# Nanobody substitutions at the interface with a DUF1990 protein

The target is a DUF1990 domain-containing protein from a Planctomycetota bacterium.

Target sequence: MPEIVSTYTTRVSGLWSSRHEVALETANGREVQGTLTIERGPLGAVRSGTYRPIKGAVFVFERDPGMVRGQFMMWSESREWIGSTIRFHALRRVIDINTGGKPFKLAPREGFGRGWSLYAPKTGEVARICMPIVGRSARIEVYRKTPYTLLLLAYFLGTQALLESLWPGPTAQKMAAEAV

Starting nanobody, numbered sequentially along the chain: QVQLVESGGGLVQAGGSLRLSCAVSGRTSGISFLGWFRQAPGKEREFVAGIFWKSGKTYVADSAKGRFTISRDNAKNSVYLQMDSLKPEDTALYYCAALVIYSGGGSDYGRSKIYWGQGTQVTVSS

Structure prediction before any mutation:
Amino acid sequence: MPEIVSTYTTRVSGLWSSRHEVALETANGREVQGTLTIERGPLGAVRSGTYRPIKGAVFVFERDPGMVRGQFMMWSESREWIGSTIRFHALRRVIDINTGGKPFKLAPREGFGRGWSLYAPKTGEVARICMPIVGRSARIEVYRKTPYTLLLLAYFLGTQALLESLWPGPTAQKMAAEAV
Amino acid sequence: QVQLVESGGGLVQAGGSLRLSCAVSGRTSGISFLGWFRQAPGKEREFVAGIFWKSGKTYVADSAKGRFTISRDNAKNSVYLQMDSLKPEDTALYYCAALVIYSGGGSDYGRSKIYWGQGTQVTVSS
């Protein structure tokens, strides 16, 4: 079992779970980092997201408006671009997250429970997004130093593919071998 | 696969202009996004400007907003970065990148990859 380096939690509110408060859990209590707001169309499909931190740069999540579904890009003011992912295939429940090198992988978490695991190239599982079967709050367990923006993108994508997370994904060992 | 070849870099004095070109060849049908990135010595690579392939919607980083314009020529499979009012801070190696989404059947379905060009040097003297 990997050692947890840090833990984030979310509190979800608003119609259609539109507002997601993200907080870091510390020894001194819960420290709010910012709020992710998800914008949906009339049929419930996510159109965009905006992350407004307590301090720092705003990030925007957008898909190509010429596409019916699918890939999102994450933008910051000047310093970070995180590429879009491709839609989940029924036989392969893995989402590629491209940040400029070999892609990170987002896959259903192993074991019992809903959620997603984030895999770094050559390193393996760096974070896990634990989503309850009942309720809307999530816990993000970080196992290796990971850019916060990558955690946000993984969370954003994971909230849109909840059905795909209903049964266990590949083991951490299998995902590490695939990443090499 | 996809190949990206940048051109148009060079030495220019501050306040001047350059136009970078990115020629795209190979299997281009899966391109979803093309962008320009730059890396100055000792710094991390940063986003400059990009375009969504289907809609044509463009993005320009705040550091370049109002000065740089991205465009494409579908007939030539090329993407251009027009850089005006250049500053010494714009000195960097400029890369073209393409996000390619595989949509065919079989084991490649659901995969994506970023392809990078070799880069073209832009140097802005004061």

All structures and binding outcomes here are computed predictions, and none has been measured experimentally.

## Target-facing residues of the CDR loops

K57S, in the binder's CDR2, is expected to reduce affinity sharply relative to the starting design. K57 forms a salt bridge with target E62, which a short, neutral serine cannot make. The variant has no reliable modelled placement, so attributing the decline to that bridge is tentative.

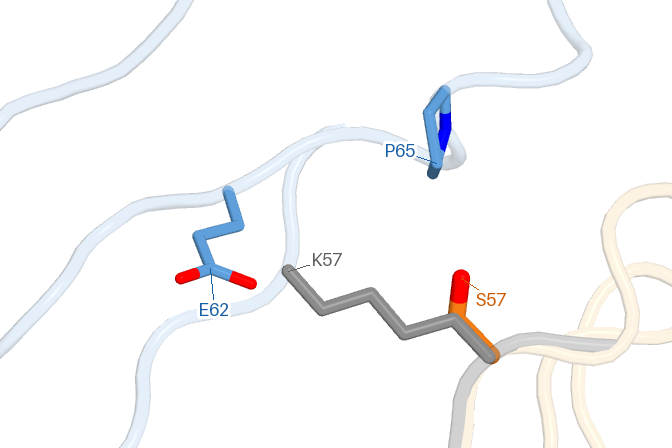
K57S overlaid on the earlier pose, with the old side chain gray, the new one orange, and target E62 and P65 blue. Dashes in these pictures mark polar contacts in a single prediction; the description keeps to bonds found in a majority of the models.

S112P, in CDR3, is also expected to reduce affinity greatly. S112 hydrogen-bonds to target N98 and, through its backbone, to target D96. Proline lacks both a hydroxyl and a backbone NH, which may explain why no dependable complex emerges.

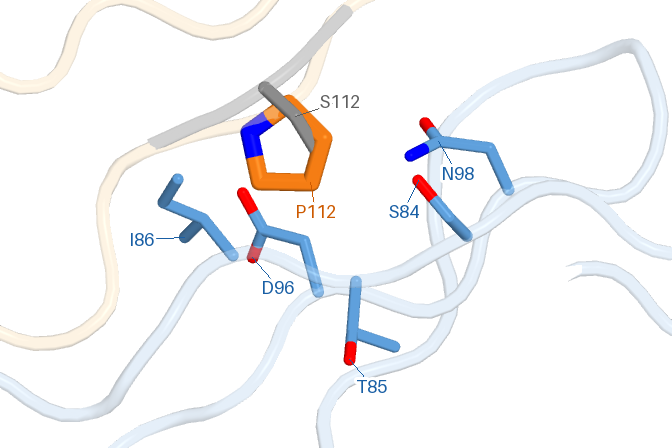
S112P overlaid on the earlier pose, near target I86, D96 and N98.

At the preceding position, R111P lowers predicted affinity. R111 only grazes target D96, yet the variant's docking becomes uncertain. Proline's rigid backbone may distort the loop beside binder S112.

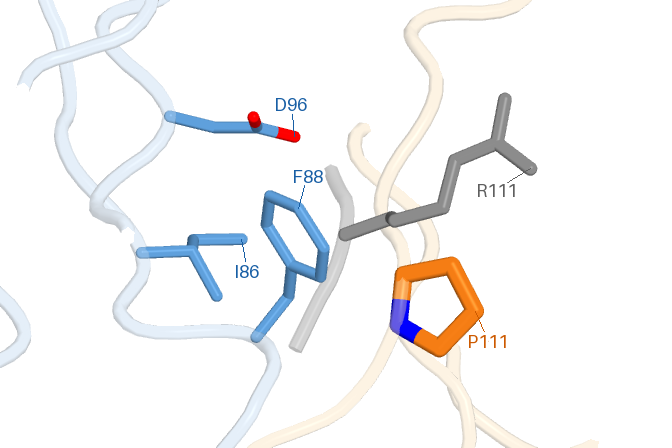
R111P with target I86, F88 and D96.

F52Y+L99M is expected to reduce affinity substantially. In CDR2, F52 lies against target R63, D64 and M73, while L99 in CDR3 rests on target N98. The added hydroxyl or the more flexible methionine could fit poorly, but the modelled arrangement is unreliable and their effects cannot be separated.

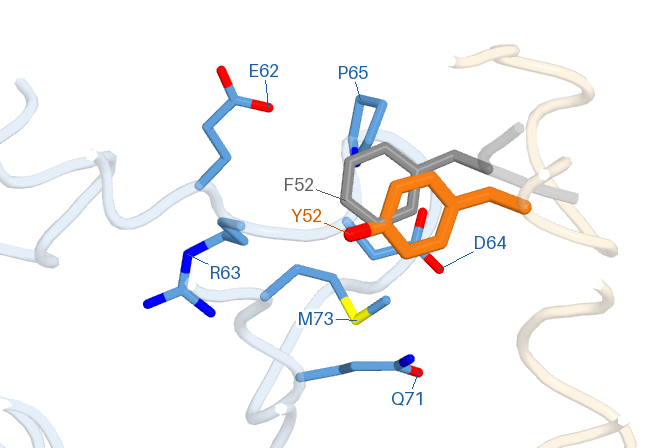
F52Y with target R63, D64, P65 and M73.

F52Y+Y59K, both in CDR2, is expected to reduce affinity. Y59 hydrogen-bonds to target E62 and lies against both that residue and target W75. Lysine could in principle pair with the glutamate, but it gives up the aromatic surface. No trustworthy placement results, and either substitution may be responsible.

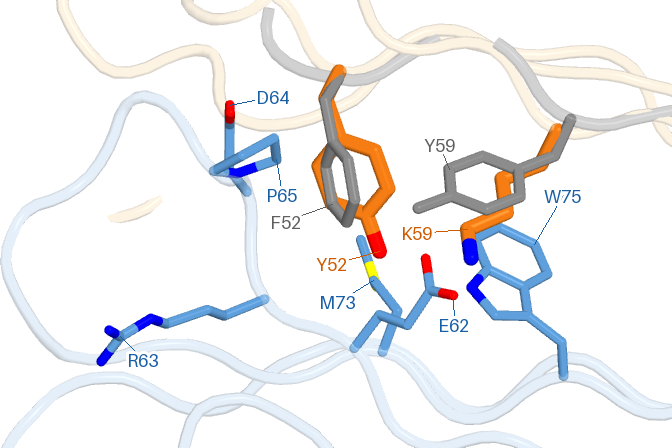
F52Y+Y59K overlaid on the earlier pose, near target E62, D64, M73 and W75.

L99K alone weakens predicted binding. The leucine's contact with target N98 gives way to an ill-defined interface, plausibly because a charged amine is costly to shield from water at this position.

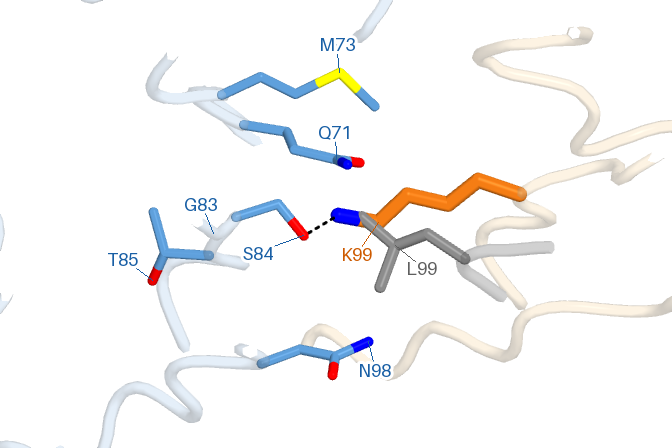
L99K with target M73, S84 and N98.

With S112H, expected affinity falls steeply. Histidine can form hydrogen bonds, but its ring is probably too large to reproduce those of serine with target D96 and N98, and the binder is not reliably positioned. Together with the proline variant, this suggests a need for a small polar residue.

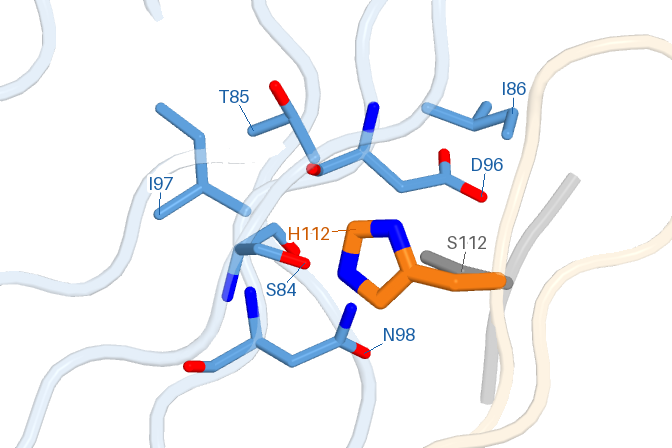
S112H overlaid on the earlier pose, near target I86, D96 and N98.

S32Y+F52E is expected to reduce affinity markedly. S32, in CDR1, only brushes target D64, and tyrosine adds considerable bulk there. Glutamate at binder position 52 would bring a negative charge near the same aspartate. Crowding or repulsion is plausible, although the structure is too uncertain to show either.

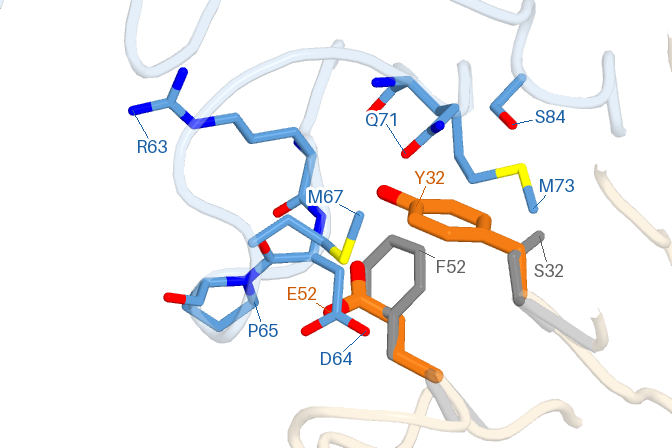
S32Y+F52E overlaid on the earlier pose, near target D64, Q71 and M73.

F52R+L99K likewise brings a large predicted loss. Charged residues replace the hydrophobic ones that meet target M73 and N98, respectively, and no credible binding mode remains. L99K is already unfavorable alone, so the arginine's share is unclear. The starting sequence remains the best design so far.

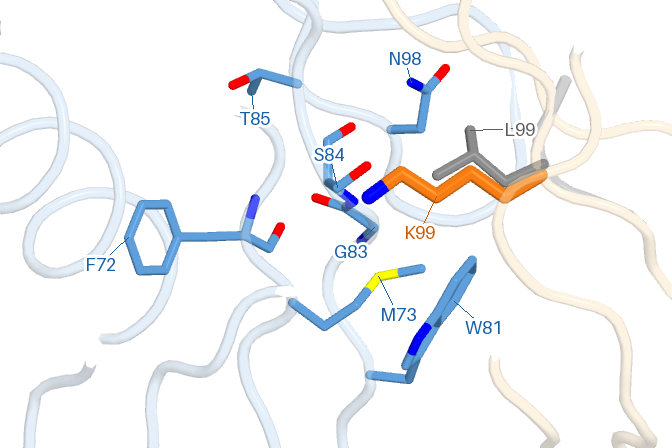
L99K overlaid on the earlier pose, near target M73, W81, S84 and N98.

## The CDR3 flanks and the packing surface

R111S+K113S is expected to enhance affinity greatly and becomes the best design so far. These CDR3 positions flank binder S112 and make only marginal contact before and after: position 111 with target D96, and now also F88, and position 113 with target N98. Elsewhere, binder F33 loses contact with target W75, binder K54 with target G66, and binder K57 no longer forms its salt bridge with target E62, so that bridge appears dispensable here.

The contacts do not explain the gain. Removing long, positively charged side chains may suit this edge of the interface, but neither substitution is tested alone. Both are carried forward.

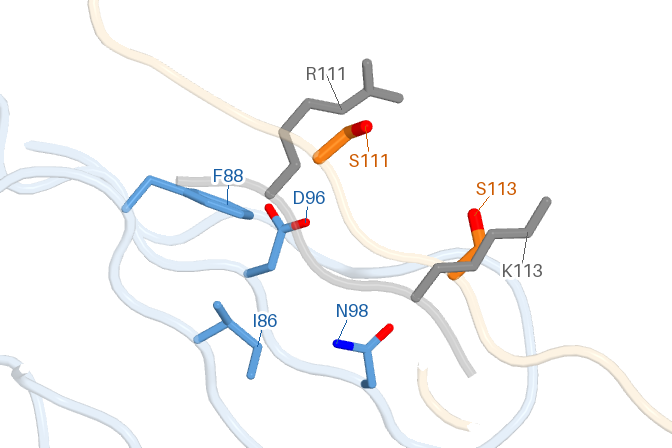
R111S+K113S with target I86, F88, D96 and N98.

On this background, F52V leaves expected affinity essentially unchanged and is not retained. Phenylalanine sits against target D64 and M73, whereas valine scarcely reaches them. Binder Y59 gains contact with target M73 and may compensate. An aromatic ring therefore seems optional at position 52.

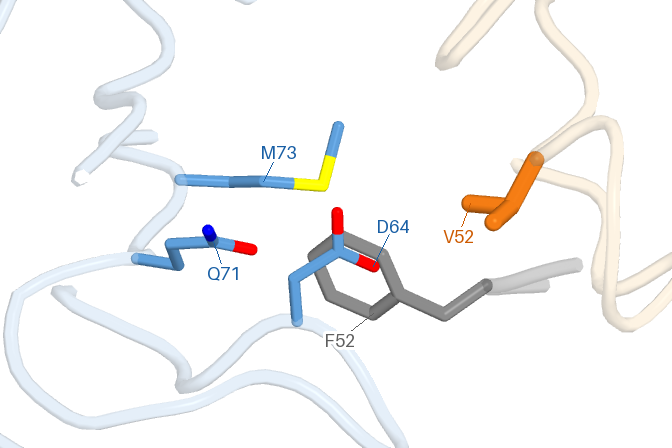
F52V with target D64, Q71 and M73.

L99V is expected to reduce affinity strongly. In the best design so far, L99 nestles against target I86 and N98, while valine only skims target S84. The binder shifts, bringing its F33 against target W75 and its K54 against target G66 and M67. Hydrophobicity alone appears insufficient here, and leucine's reach and shape probably matter.

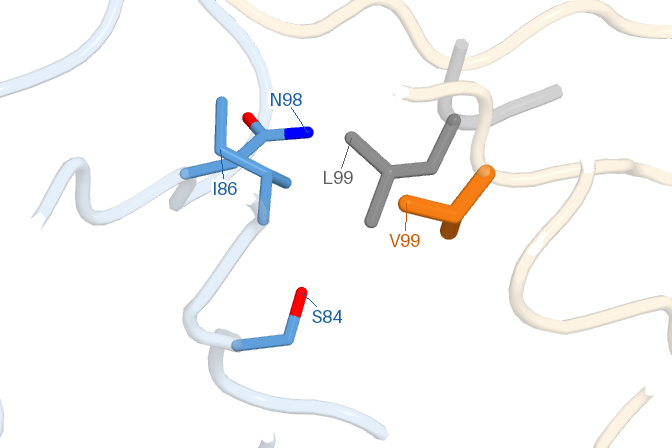
L99V with target S84, I86 and N98.

F52R+S111L produces a large drop in predicted affinity. Arginine replaces the ring beside target D64 and M73, and leucine adds nonpolar bulk where serine lightly touches target F88 and D96. The complex is poorly defined, and the loss cannot be assigned to either substitution.

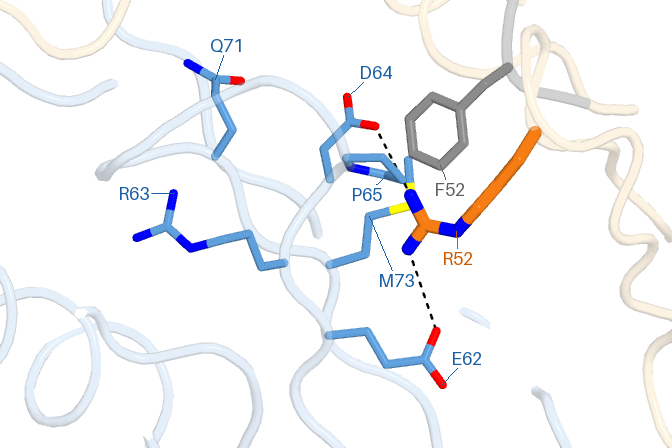
F52R with target E62, D64, P65 and M73.

Y59F, which removes only a hydroxyl, is expected to reduce affinity considerably. Both rings lie against target W75 and R79, and the tyrosine's earlier hydrogen bond to target E62 is already absent in the best design so far. The variant even adds contacts, including binder F52 with target R63 and binder Y109 with target P170. The prediction favors the hydroxyl for reasons the contacts do not reveal.

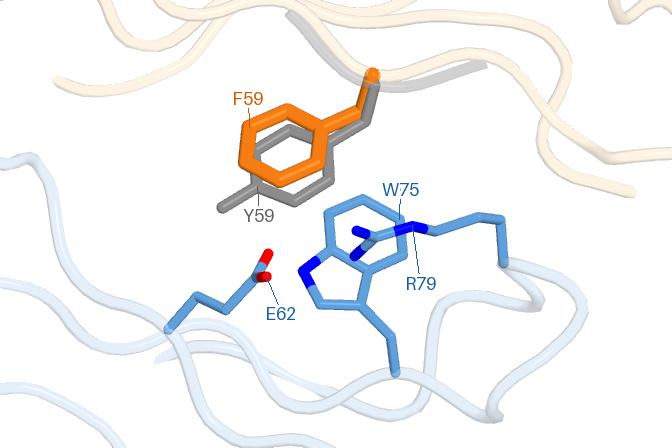
Y59F with target E62, W75 and R79, with the old binder overlaid on the new pose.

## CDR3 and CDR1 near target N98 and D64

S113E is expected to enhance affinity and is carried into the best design so far. Glutamate, like serine, makes only glancing contact with target N98, so no new interaction accounts for the gain. The progression from lysine through serine to glutamate is consistent with a longer-range preference for negative charge.

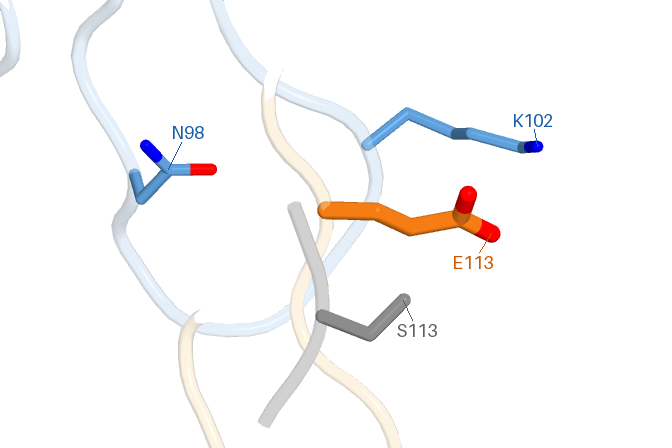
S113E with target N98 and K102.

Adding S32H in CDR1 is expected to enhance affinity further, and it too is retained. Serine hardly reaches target D64 and Q71, whereas histidine hydrogen-bonds to target D64 and fits against both D64 and I86. Binder Y59 also takes over from binder F33 in contacting target M73. The imidazole probably suits this mixed patch by offering a polar nitrogen to the carboxylate and a flat surface to the isoleucine.

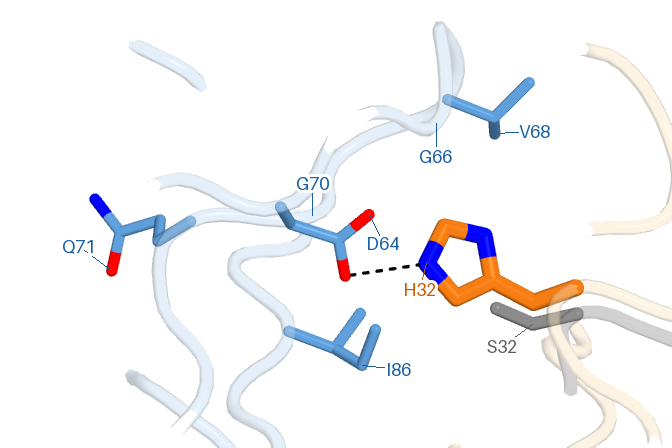
S32H with target D64, Q71 and I86.

S111L+E113H is expected to reduce affinity severely and is not kept. The replaced residues only fringe target F88, D96 and N98, yet the variant cannot be placed with confidence. Both variants containing S111L fare poorly, which casts suspicion on leucine, but each carries another substitution, and losing the negative charge may also matter here.

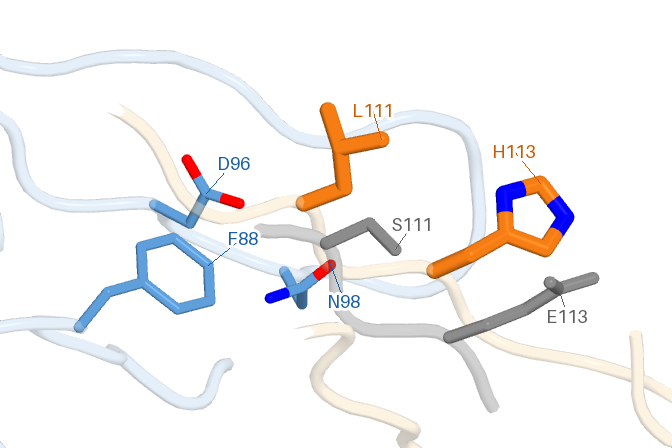
S111L+E113H with target F88, D96 and N98.

## The whole interface

The best design overall is S32H+R111S+K113E relative to the start. It has a confidently modelled interface, and its substitutions together are expected to enhance affinity greatly.

Final sequence: QVQLVESGGGLVQAGGSLRLSCAVSGRTSGIHFLGWFRQAPGKEREFVAGIFWKSGKTYVADSAKGRFTISRDNAKNSVYLQMDSLKPEDTALYYCAALVIYSGGGSDYGSSEIYWGQGTQVTVSS

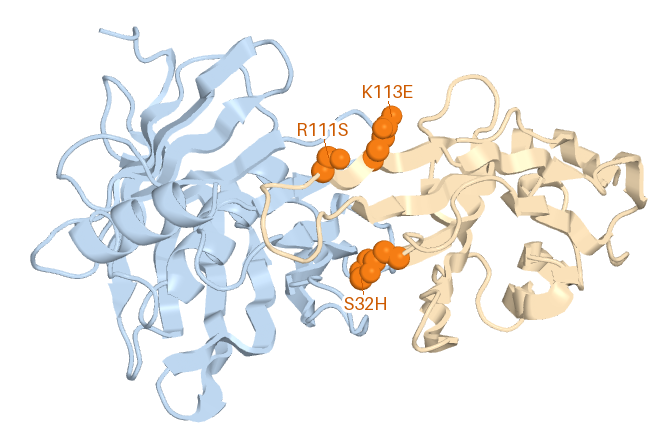
The final complex, with the target pale blue, the binder pale orange, and side chains that differ from the start as orange spheres.

The predictions favor a binder that covers the target's exposed strands with aromatic and aliphatic side chains. Binder F37, F47 and Y59 collectively cover target M73, W75 and W81, while binder L99, I101 and I114 meet target I86, F88 and N98. Of these binder positions, only 59 and 99 are varied. Tyrosine is preferred to phenylalanine at 59, and leucine to the shorter valine or charged lysine at 99. Nearby position 52 accepts phenylalanine or valine, while more polar replacements appear only in unfavorable pairs.

Around this surface, the predictions favor serine at binder position 112, hydrogen-bonded to target D96 and N98, and histidine at binder position 32, spanning target D64 and I86. On the CDR3 flanks, they favor serine at 111 with glutamate at 113 over the original basic pair. They argue against proline at 111 or 112, a bulky ring at 112 and, less certainly, leucine at 111.